# Mutating a nanobody against a viral terminal repeat-encoded protein

The nanobody covers a mostly helical surface of its target, a viral terminal repeat-encoded protein. Leucines and aromatic rings there offer nonpolar packing, interspersed with acidic and other polar side chains.

Target sequence: MLKMKINQLNNAKKLYETLFAIEFDSTIEEDWTIDNDSLEAKLFLELSDEGKKVYAMSHAKQWANIVMDMEEEEYRSYYGNDLDYILEEM

Starting nanobody: QVQLVESGGGSVQAGGSLRLSCAASGNTRRINVLGWFRQAPGKEREGVAALNVYLGITYYADSVKGRFTVSLDNAKNTVYLQMNSLKPEDTALYYCAAKLPGPLGLRRLGKEDDYWGQGTQVTVSA

Predicted complex (target, then binder):
């Protein structure tokens, strides 16, 4: 089901833009909880507010490329039904 | 799968230098962050240095700033930790760690790194 909906998109850019919007809004709006066991958290938290936005944009691009290869089970662990809803409105 | 293999540990006198290597193999194209933790006996594991592969930004713990340098050789998929002006307090087991991209906002950044090496010992004698 997920791969069929993703394959119905005309190009990977459209999928990237959709997932970027989800990740960017979530990254900006959420309270941050810090676990010192993550090198990525240590990197991210030292960035300025603008640096954090640039990081989130780069990260969302890389994550979108991975999501295109996901099986439905893994996708559901991250997004539940939210991405299906967004893809339907496109 | 990603596999990480550390090398370059050993014993040196205070003031000396060592360079650690961490060779990454497997599906390394997806690695977002590479870096180093260390754990001394009886202490909590601490982050030492890290590098974001795509943006080139780096992190250093305050205790190592100015003495340690993390770098990446993309052709060899190898991250290095150059350790200069070593002190007895730097004695620890050093672990390489890697993190792949994942949702930032949905899962928060605090999730533990995805892959770990087995560690390489660094011992600095007075």
């Amino acid at each position: 089901m997920l791969k069929m909906k993703i394959n119905q998109l005309n190009n990977a850019k459209k999928l990237y833009e959709t997932l970027f919007a989800i990740e960017f809004d979530s990254t900006i709006e959420e309270d941050w909880t810090i676990d010192n066991d993550s090198l990525e958290a240590k990197l991210f938290l030292e960035l300025s507010d603008e640096g954090k936005k640039v990081y989130a944009m780069s990260h969302a691009k890389q994550w979108a490329n991975i999501v295109m290869d996901m099986e439905e089970e893994e996708y559901r662990s991250y997004y539940g039904n939210d991405l299906d809803y967004i893809l339907e409105e496109m | 799968q990603v596999q990480l293999v550390e090398s370059g540990g050993g014993s040196v006198q205070a003031g000396g230098s060592l360079r650690l290597s961490c060779a990454a193999s497997g599906n390394t194209r997806r690695i977002n962050v590479l870096g180093w933790f260390r754990q001394a006996p009886g202490k909590e594991r601490e982050g030492v240095a890290a590098l974001n592969v795509y943006l080139g930004i780096t992190y250093y713990a305050d205790s190592v700033k100015g003495r340690f340098t993390v770098s990446l050789d993309n052709a060899k998929n190898t991250v290095y930790l150059q350790m200069n002006s070593l002190k007895p307090e730097d004695t620890a087991l050093y672990y390489c760690a890697a993190k792949l991209p994942g949702p930032l906002g949905l899962r928060r950044l605090g999730k533990e790194d995805d892959y770990w090496g087995q560690g390489t010992q660094v011992t600095v004698s007075a």

All structures, and the effects of all mutations, are inferred by computation rather than measured. Numbering is sequential along each chain, with no antibody scheme. Every mutation is in the binder, whose binding loops are CDR1, CDR2 and CDR3.

## Y54F + K99F

Binder Tyr54 in CDR2 rests against target Gln62, and Lys99 in CDR3 against target Glu40. When Y54F + K99F is applied, binding should weaken greatly. No reliable pose emerges. Replacing a positive charge beside glutamate with a ring may hurt, though either mutation could be responsible.

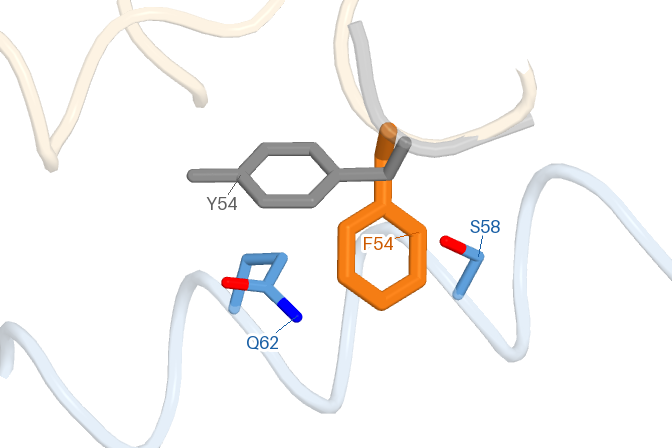
Y54F overlaid on the earlier pose, with the old side chain gray, the new one orange, and target Ser58 and Gln62 blue. Throughout, dashed lines are the polar contacts of just the one model drawn; the description keeps to bonds found in a majority of the models.

## G102A + P103N

In CDR3, Gly102 hydrogen-bonds through its backbone to target His59, while Pro103 meets target Trp63. The pair of mutations is predicted to make binding far worse. Placement becomes uncertain, perhaps because glycine's flexibility and proline's rigidity together shape this turn.

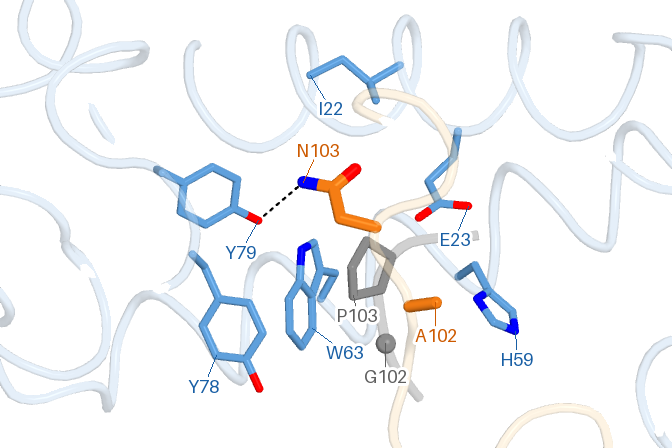
G102A + P103N near target His59, Trp63 and Tyr78.

## Y59H + L109K

Tyr59 in CDR2 lies against target Lys42, Leu43 and Glu46, and Leu109 in CDR3 against target Trp32, Ala41 and Phe44. When you put in both mutations, predicted affinity falls steeply. The complex has no dependable arrangement. Both replacements are more polar and may disrupt nonpolar packing.

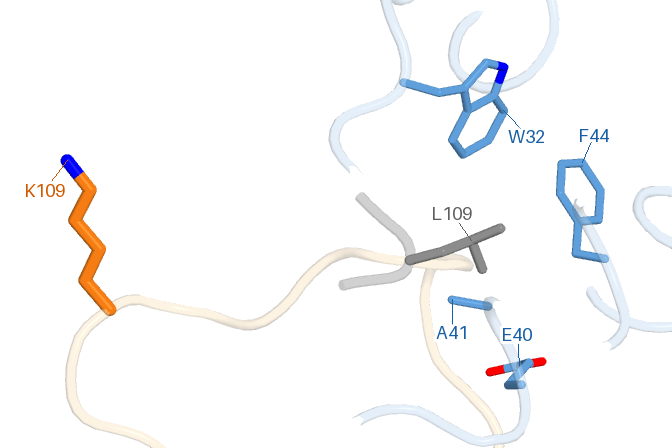
L109K overlaid on the earlier pose near target Trp32, Ala41 and Phe44.

## Y54P + R108Y

Tyr54 contacts target Gln62, while Arg108 in CDR3 grazes target Asp31. The model says these mutations strengthen the interface, giving the best design so far. Pro54 still meets Gln62, Tyr108 brushes target Asp82, and binder Lys99 gains a salt bridge to target Glu40. Proline may steady CDR2, but neither mutation is tested alone.

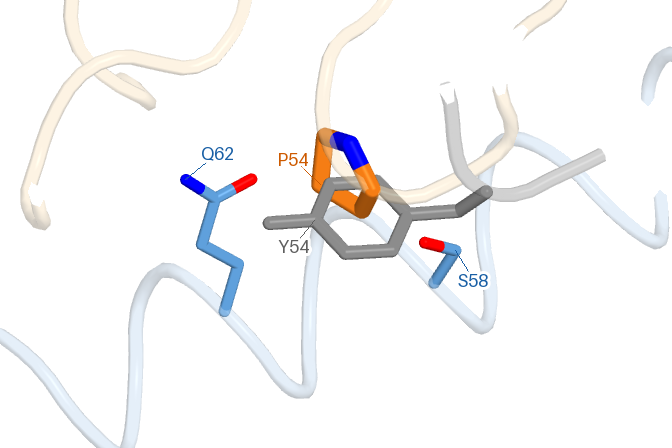
Y54P beside target Ser58 and Gln62.

## P101D

Pro101 in CDR3 nestles among target His59, Gln62, Trp63 and Ile66, its backbone hydrogen-bonded to target Tyr79. Should the binder carry P101D, its affinity is expected to plunge. No convincing pose remains, probably because burying a carboxylate here costs it favorable contact with water.

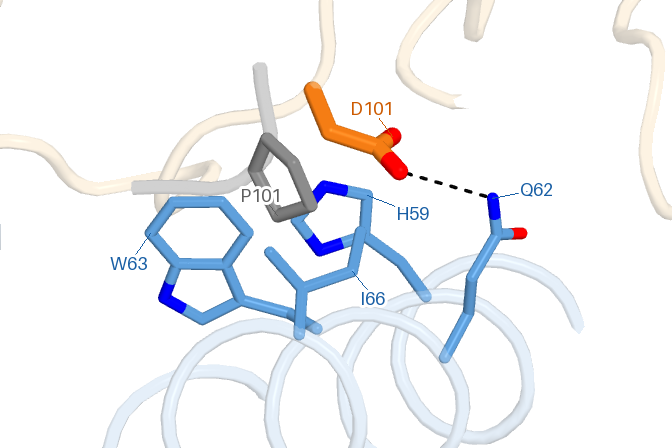
P101D with target His59, Gln62, Trp63 and Ile66.

## G35D

Gly35 in CDR1 scarcely reaches target Leu39. When G35D is applied, binding should stay about the same, and it is not kept. Asp35 finds no steady partner. Binder Asn32 loses hydrogen bonds while binder Tyr59 gains one to target Glu46, so the shifts may offset each other.

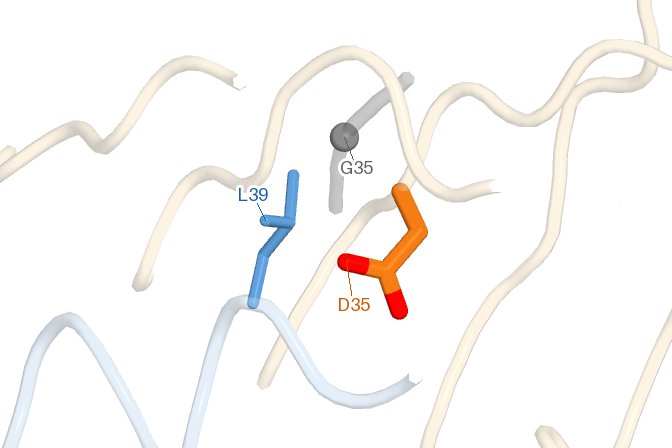
G35D near target Leu39.

## Y59F

Tyr59, against target Lys42, Leu43 and Glu46, loses only its hydroxyl. The prediction is that Y59F makes binding far worse. Phe59 retains just Leu43, and binder Lys65 loses its salt bridge to Glu46. The hydroxyl probably helps position the ring among these charged neighbors.

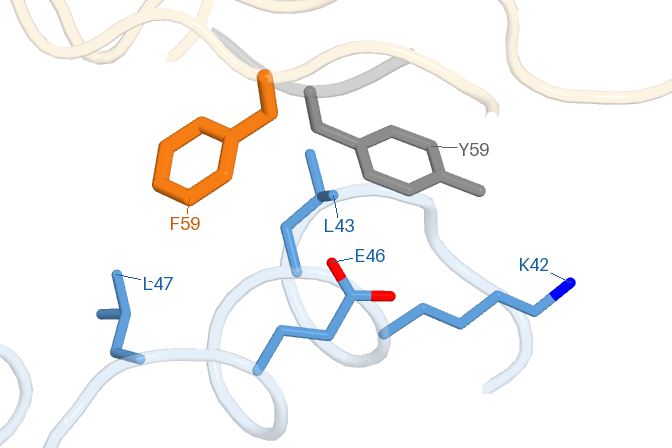
Y59F with target Lys42, Leu43, Glu46 and Leu47.

## L109F

Leu109 contacts target Trp32, Glu40, Ala41 and Phe44, with a backbone hydrogen bond to target Ser38. When you put in L109F, computed affinity holds, and leucine stays. Phe109 only skims Ser38 and Glu40, suggesting that leucine's packing is dispensable.

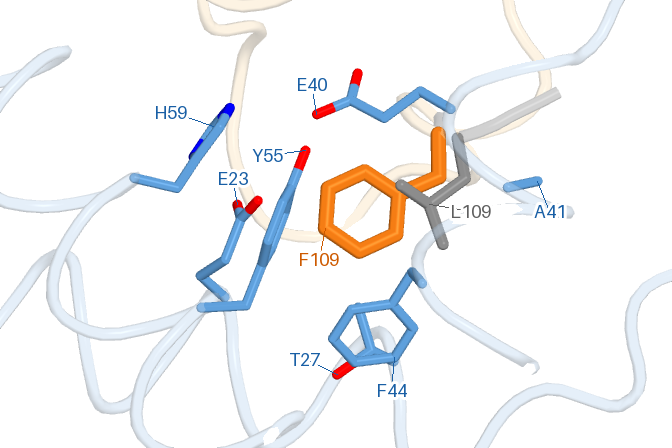
L109F with target Glu40, Ala41 and Phe44.

## N52L + Y115V

Asn52 in CDR2 touches target Leu43 and hydrogen-bonds to target Tyr55; Tyr115 in CDR3 hydrogen-bonds to target Tyr78. The model says the mutations greatly weaken the interface. It cannot place this mutant reliably, possibly because neither new side chain can hydrogen-bond.

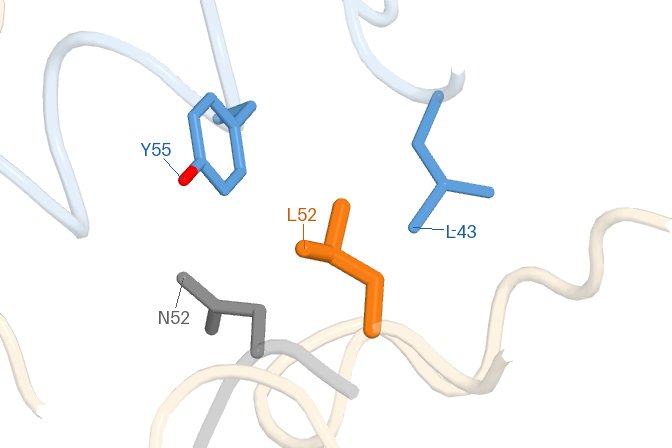
N52L beside target Leu43 and Tyr55.

## I57R + G102T

Ile57 in CDR2 leans on target Leu43 and Leu47, and the Gly102 backbone bonds to target His59. Should the binder carry both mutations, predicted affinity drops sharply. The pose is unresolved. Arginine brings charge to a leucine patch and threonine may strain the turn; either could suffice.

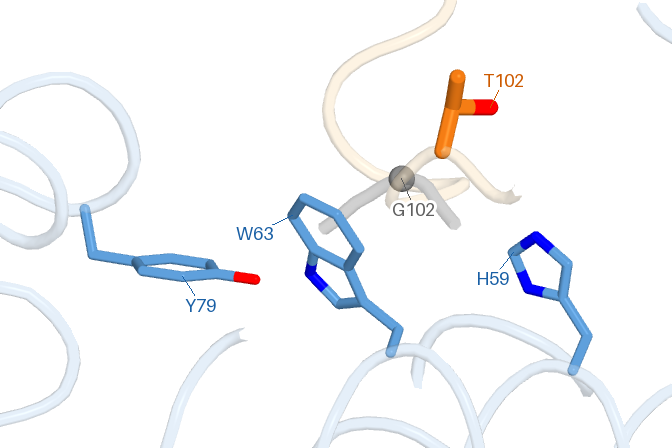
G102T near target His59, Trp63 and Tyr79.

## G105D + R107H

In CDR3, Gly105 grazes target Glu23, and Arg107 has no consistent partner. When both mutations are applied, binding should weaken severely. No trustworthy pose results. A more negative loop may be repelled by this acidic surface, or may change shape without its glycine.

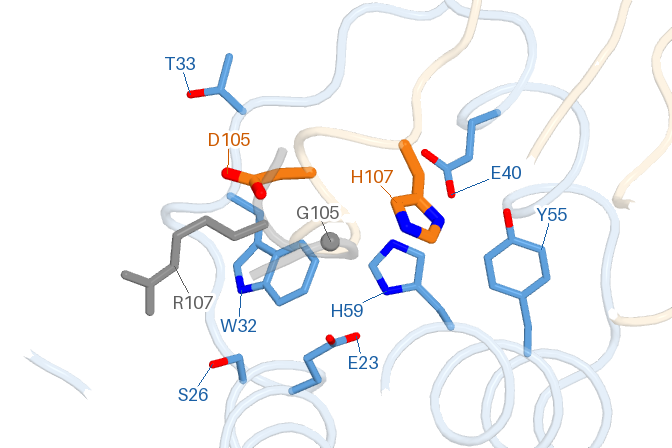
G105D + R107H overlaid on the earlier pose near target Glu23, Ser26 and Trp32.

## P101I + L104R

Pro101 sits among target His59, Gln62, Trp63 and Ile66, while Leu104 brushes target Ile22 and Glu23. Together the mutations are predicted to improve binding, and both are carried forward. Ile101 keeps His59, Gln62 and Trp63, Arg104 lightly touches target Glu23 and Ser26, and binder Arg30 gains a hydrogen bond to target Tyr78. Isoleucine preserves nonpolar character and arginine may suit the acidic surroundings, but their contributions cannot be separated.

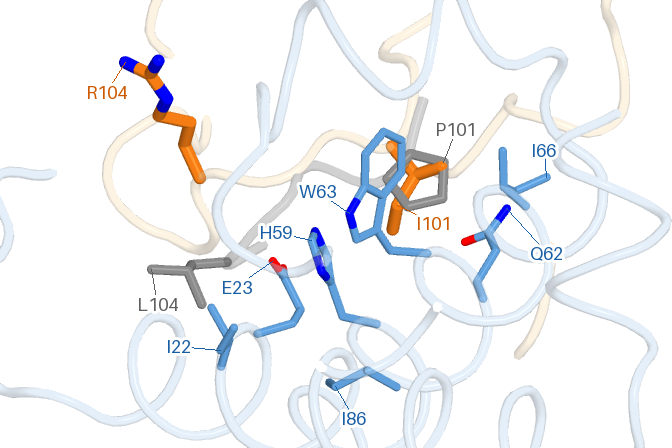
P101I + L104R with target Glu23, His59, Gln62 and Trp63.

## K111N

Lys111 in CDR3 makes only glancing contact with target Asp35. When you put in K111N, predicted affinity rises, making this the best design so far. Asn111 has no steady partner, but binder Arg104 gains hydrogen bonds to target Thr27 and His59. The benefit may be indirect, through a repositioned loop.

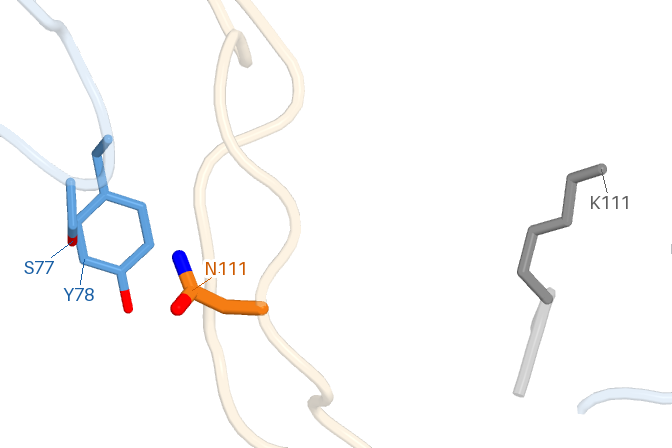
K111N near target Ser77 and Tyr78, with the old binder overlaid on the new pose.

## L55I + G110S

Leu55 in CDR2 covers target Val54, Tyr55 and Ser58; Gly110 in CDR3 makes no lasting contact. The model says the interface stays about as strong, and neither mutation is kept. Ile55 retains target Tyr55 and Ser58 while Ser110 remains unengaged, so similar nonpolar bulk seems sufficient at position 55.

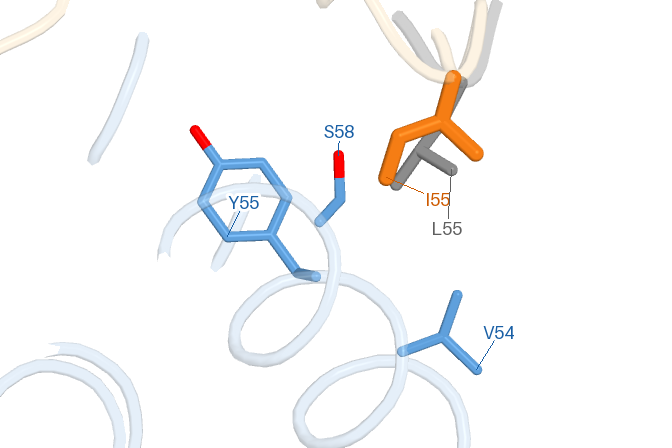
L55I against target Val54, Tyr55 and Ser58.

## L51V + L55N

Leu51 in CDR2 just reaches target Leu43, and Leu55 covers target Val54, Tyr55 and Ser58. Should the binder carry both mutations, affinity is expected to fall a long way. Val51 still grazes Leu43, but Asn55 barely meets its patch, making lost nonpolar packing the likelier, though unproven, cause.

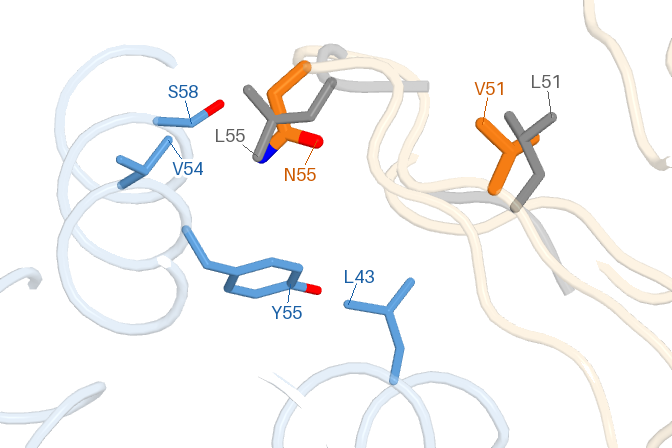
L51V + L55N with target Leu43, Val54, Tyr55 and Ser58.

## G35N

Gly35 lightly touches target Leu39. When G35N is applied, binding should persist roughly unchanged, so glycine stays. Asn35 also grazes Leu39. New CDR1 contacts with target Gln62 and Ile66 may balance losses at target Leu39, Glu40 and Leu43.

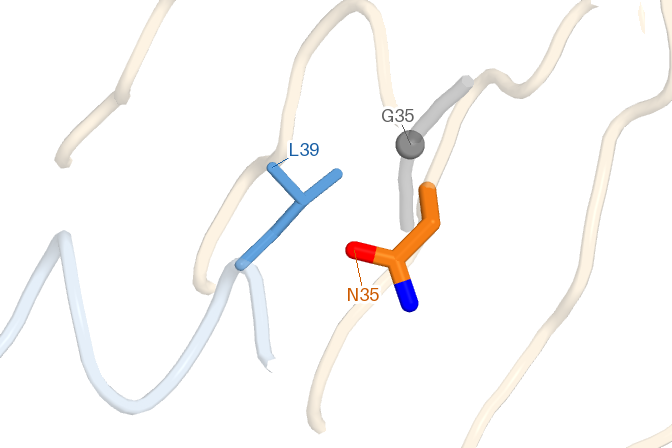
G35N near target Leu39.

## N52L + N111L

Asn52 contacts target Leu43 and hydrogen-bonds to target Tyr55, while Asn111 has no regular partner. These mutations are predicted to make binding worse. Leu52 touches Tyr55 without the hydrogen bond, and Leu111 meets target Tyr78. Both mutants containing N52L lose ground, hinting that polarity matters there, though neither isolates it.

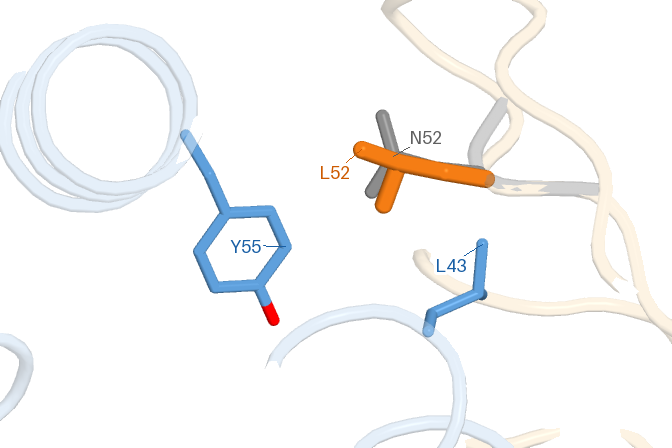
N52L with target Leu43 and Tyr55.

## N52Y + R104S

Asn52 bonds to target Tyr55, while Arg104 now spans target Ser26, Thr27, Trp32 and His59, with salt bridges to target Glu30 and Glu40. When you put in both mutations, modelled affinity holds, and the best design so far stands. Tyr52 hydrogen-bonds to target Ser58 and the His59 backbone, and Ser104 to target Glu23 and Thr27. These bonds may compensate for the lost salt bridges.

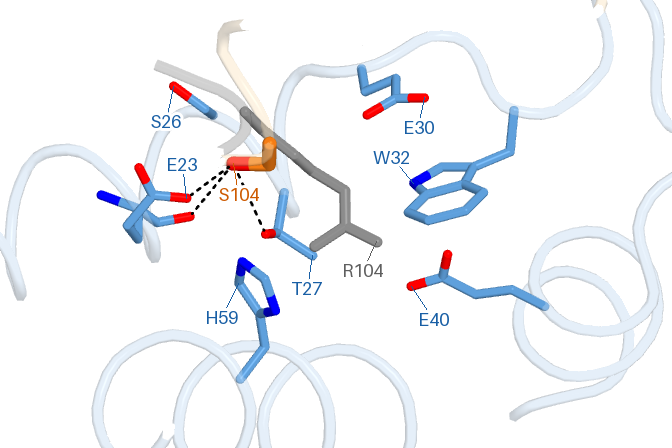
R104S with target Glu23, Thr27, Glu30 and Glu40.

## What this target wants from a binder

The overall best design carries Y54P + P101I + L104R + R108Y + K111N and is predicted to bind far better than the start.

Final sequence: QVQLVESGGGSVQAGGSLRLSCAASGNTRRINVLGWFRQAPGKEREGVAALNVPLGITYYADSVKGRFTVSLDNAKNTVYLQMNSLKPEDTALYYCAAKLIGPRGLRYLGNEDDYWGQGTQVTVSA

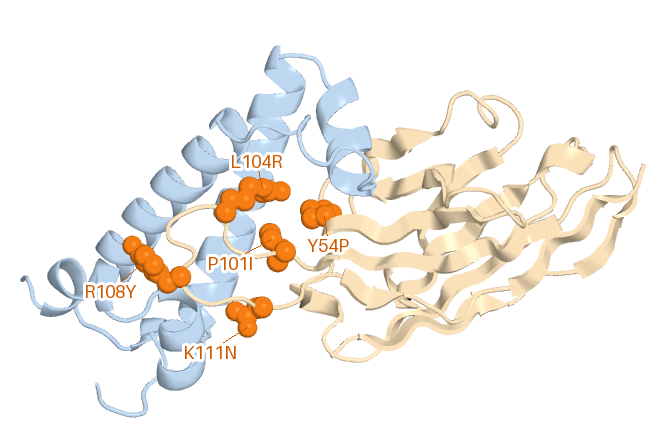
The final complex, with the target pale blue, the binder pale orange and mutated side chains as orange spheres.

In CDR2, the predictions favor nonpolar side chains at 55 and 57, facing target Tyr55, Leu43 and Leu47, and probably a hydrogen-bonding one at 52. Binder Tyr59 should keep its hydroxyl.

In CDR3, they favor a nonpolar residue at 101, followed by Gly102 and Pro103, against target His59 and Trp63. Binder Arg104 reaches target Glu30 and Glu40, although serine serves alongside N52Y, and binder Tyr108 meets target Tyr78, Tyr79 and Asp82. Binder positions 35 and 109 tolerate some change.

The clearest things to avoid are aspartate at 101 and phenylalanine at 59. Paired mutations also argue, less directly, against polar replacements at 55 and 57, disturbing the glycine–proline turn, and making CDR3 more negative around 105 and 107.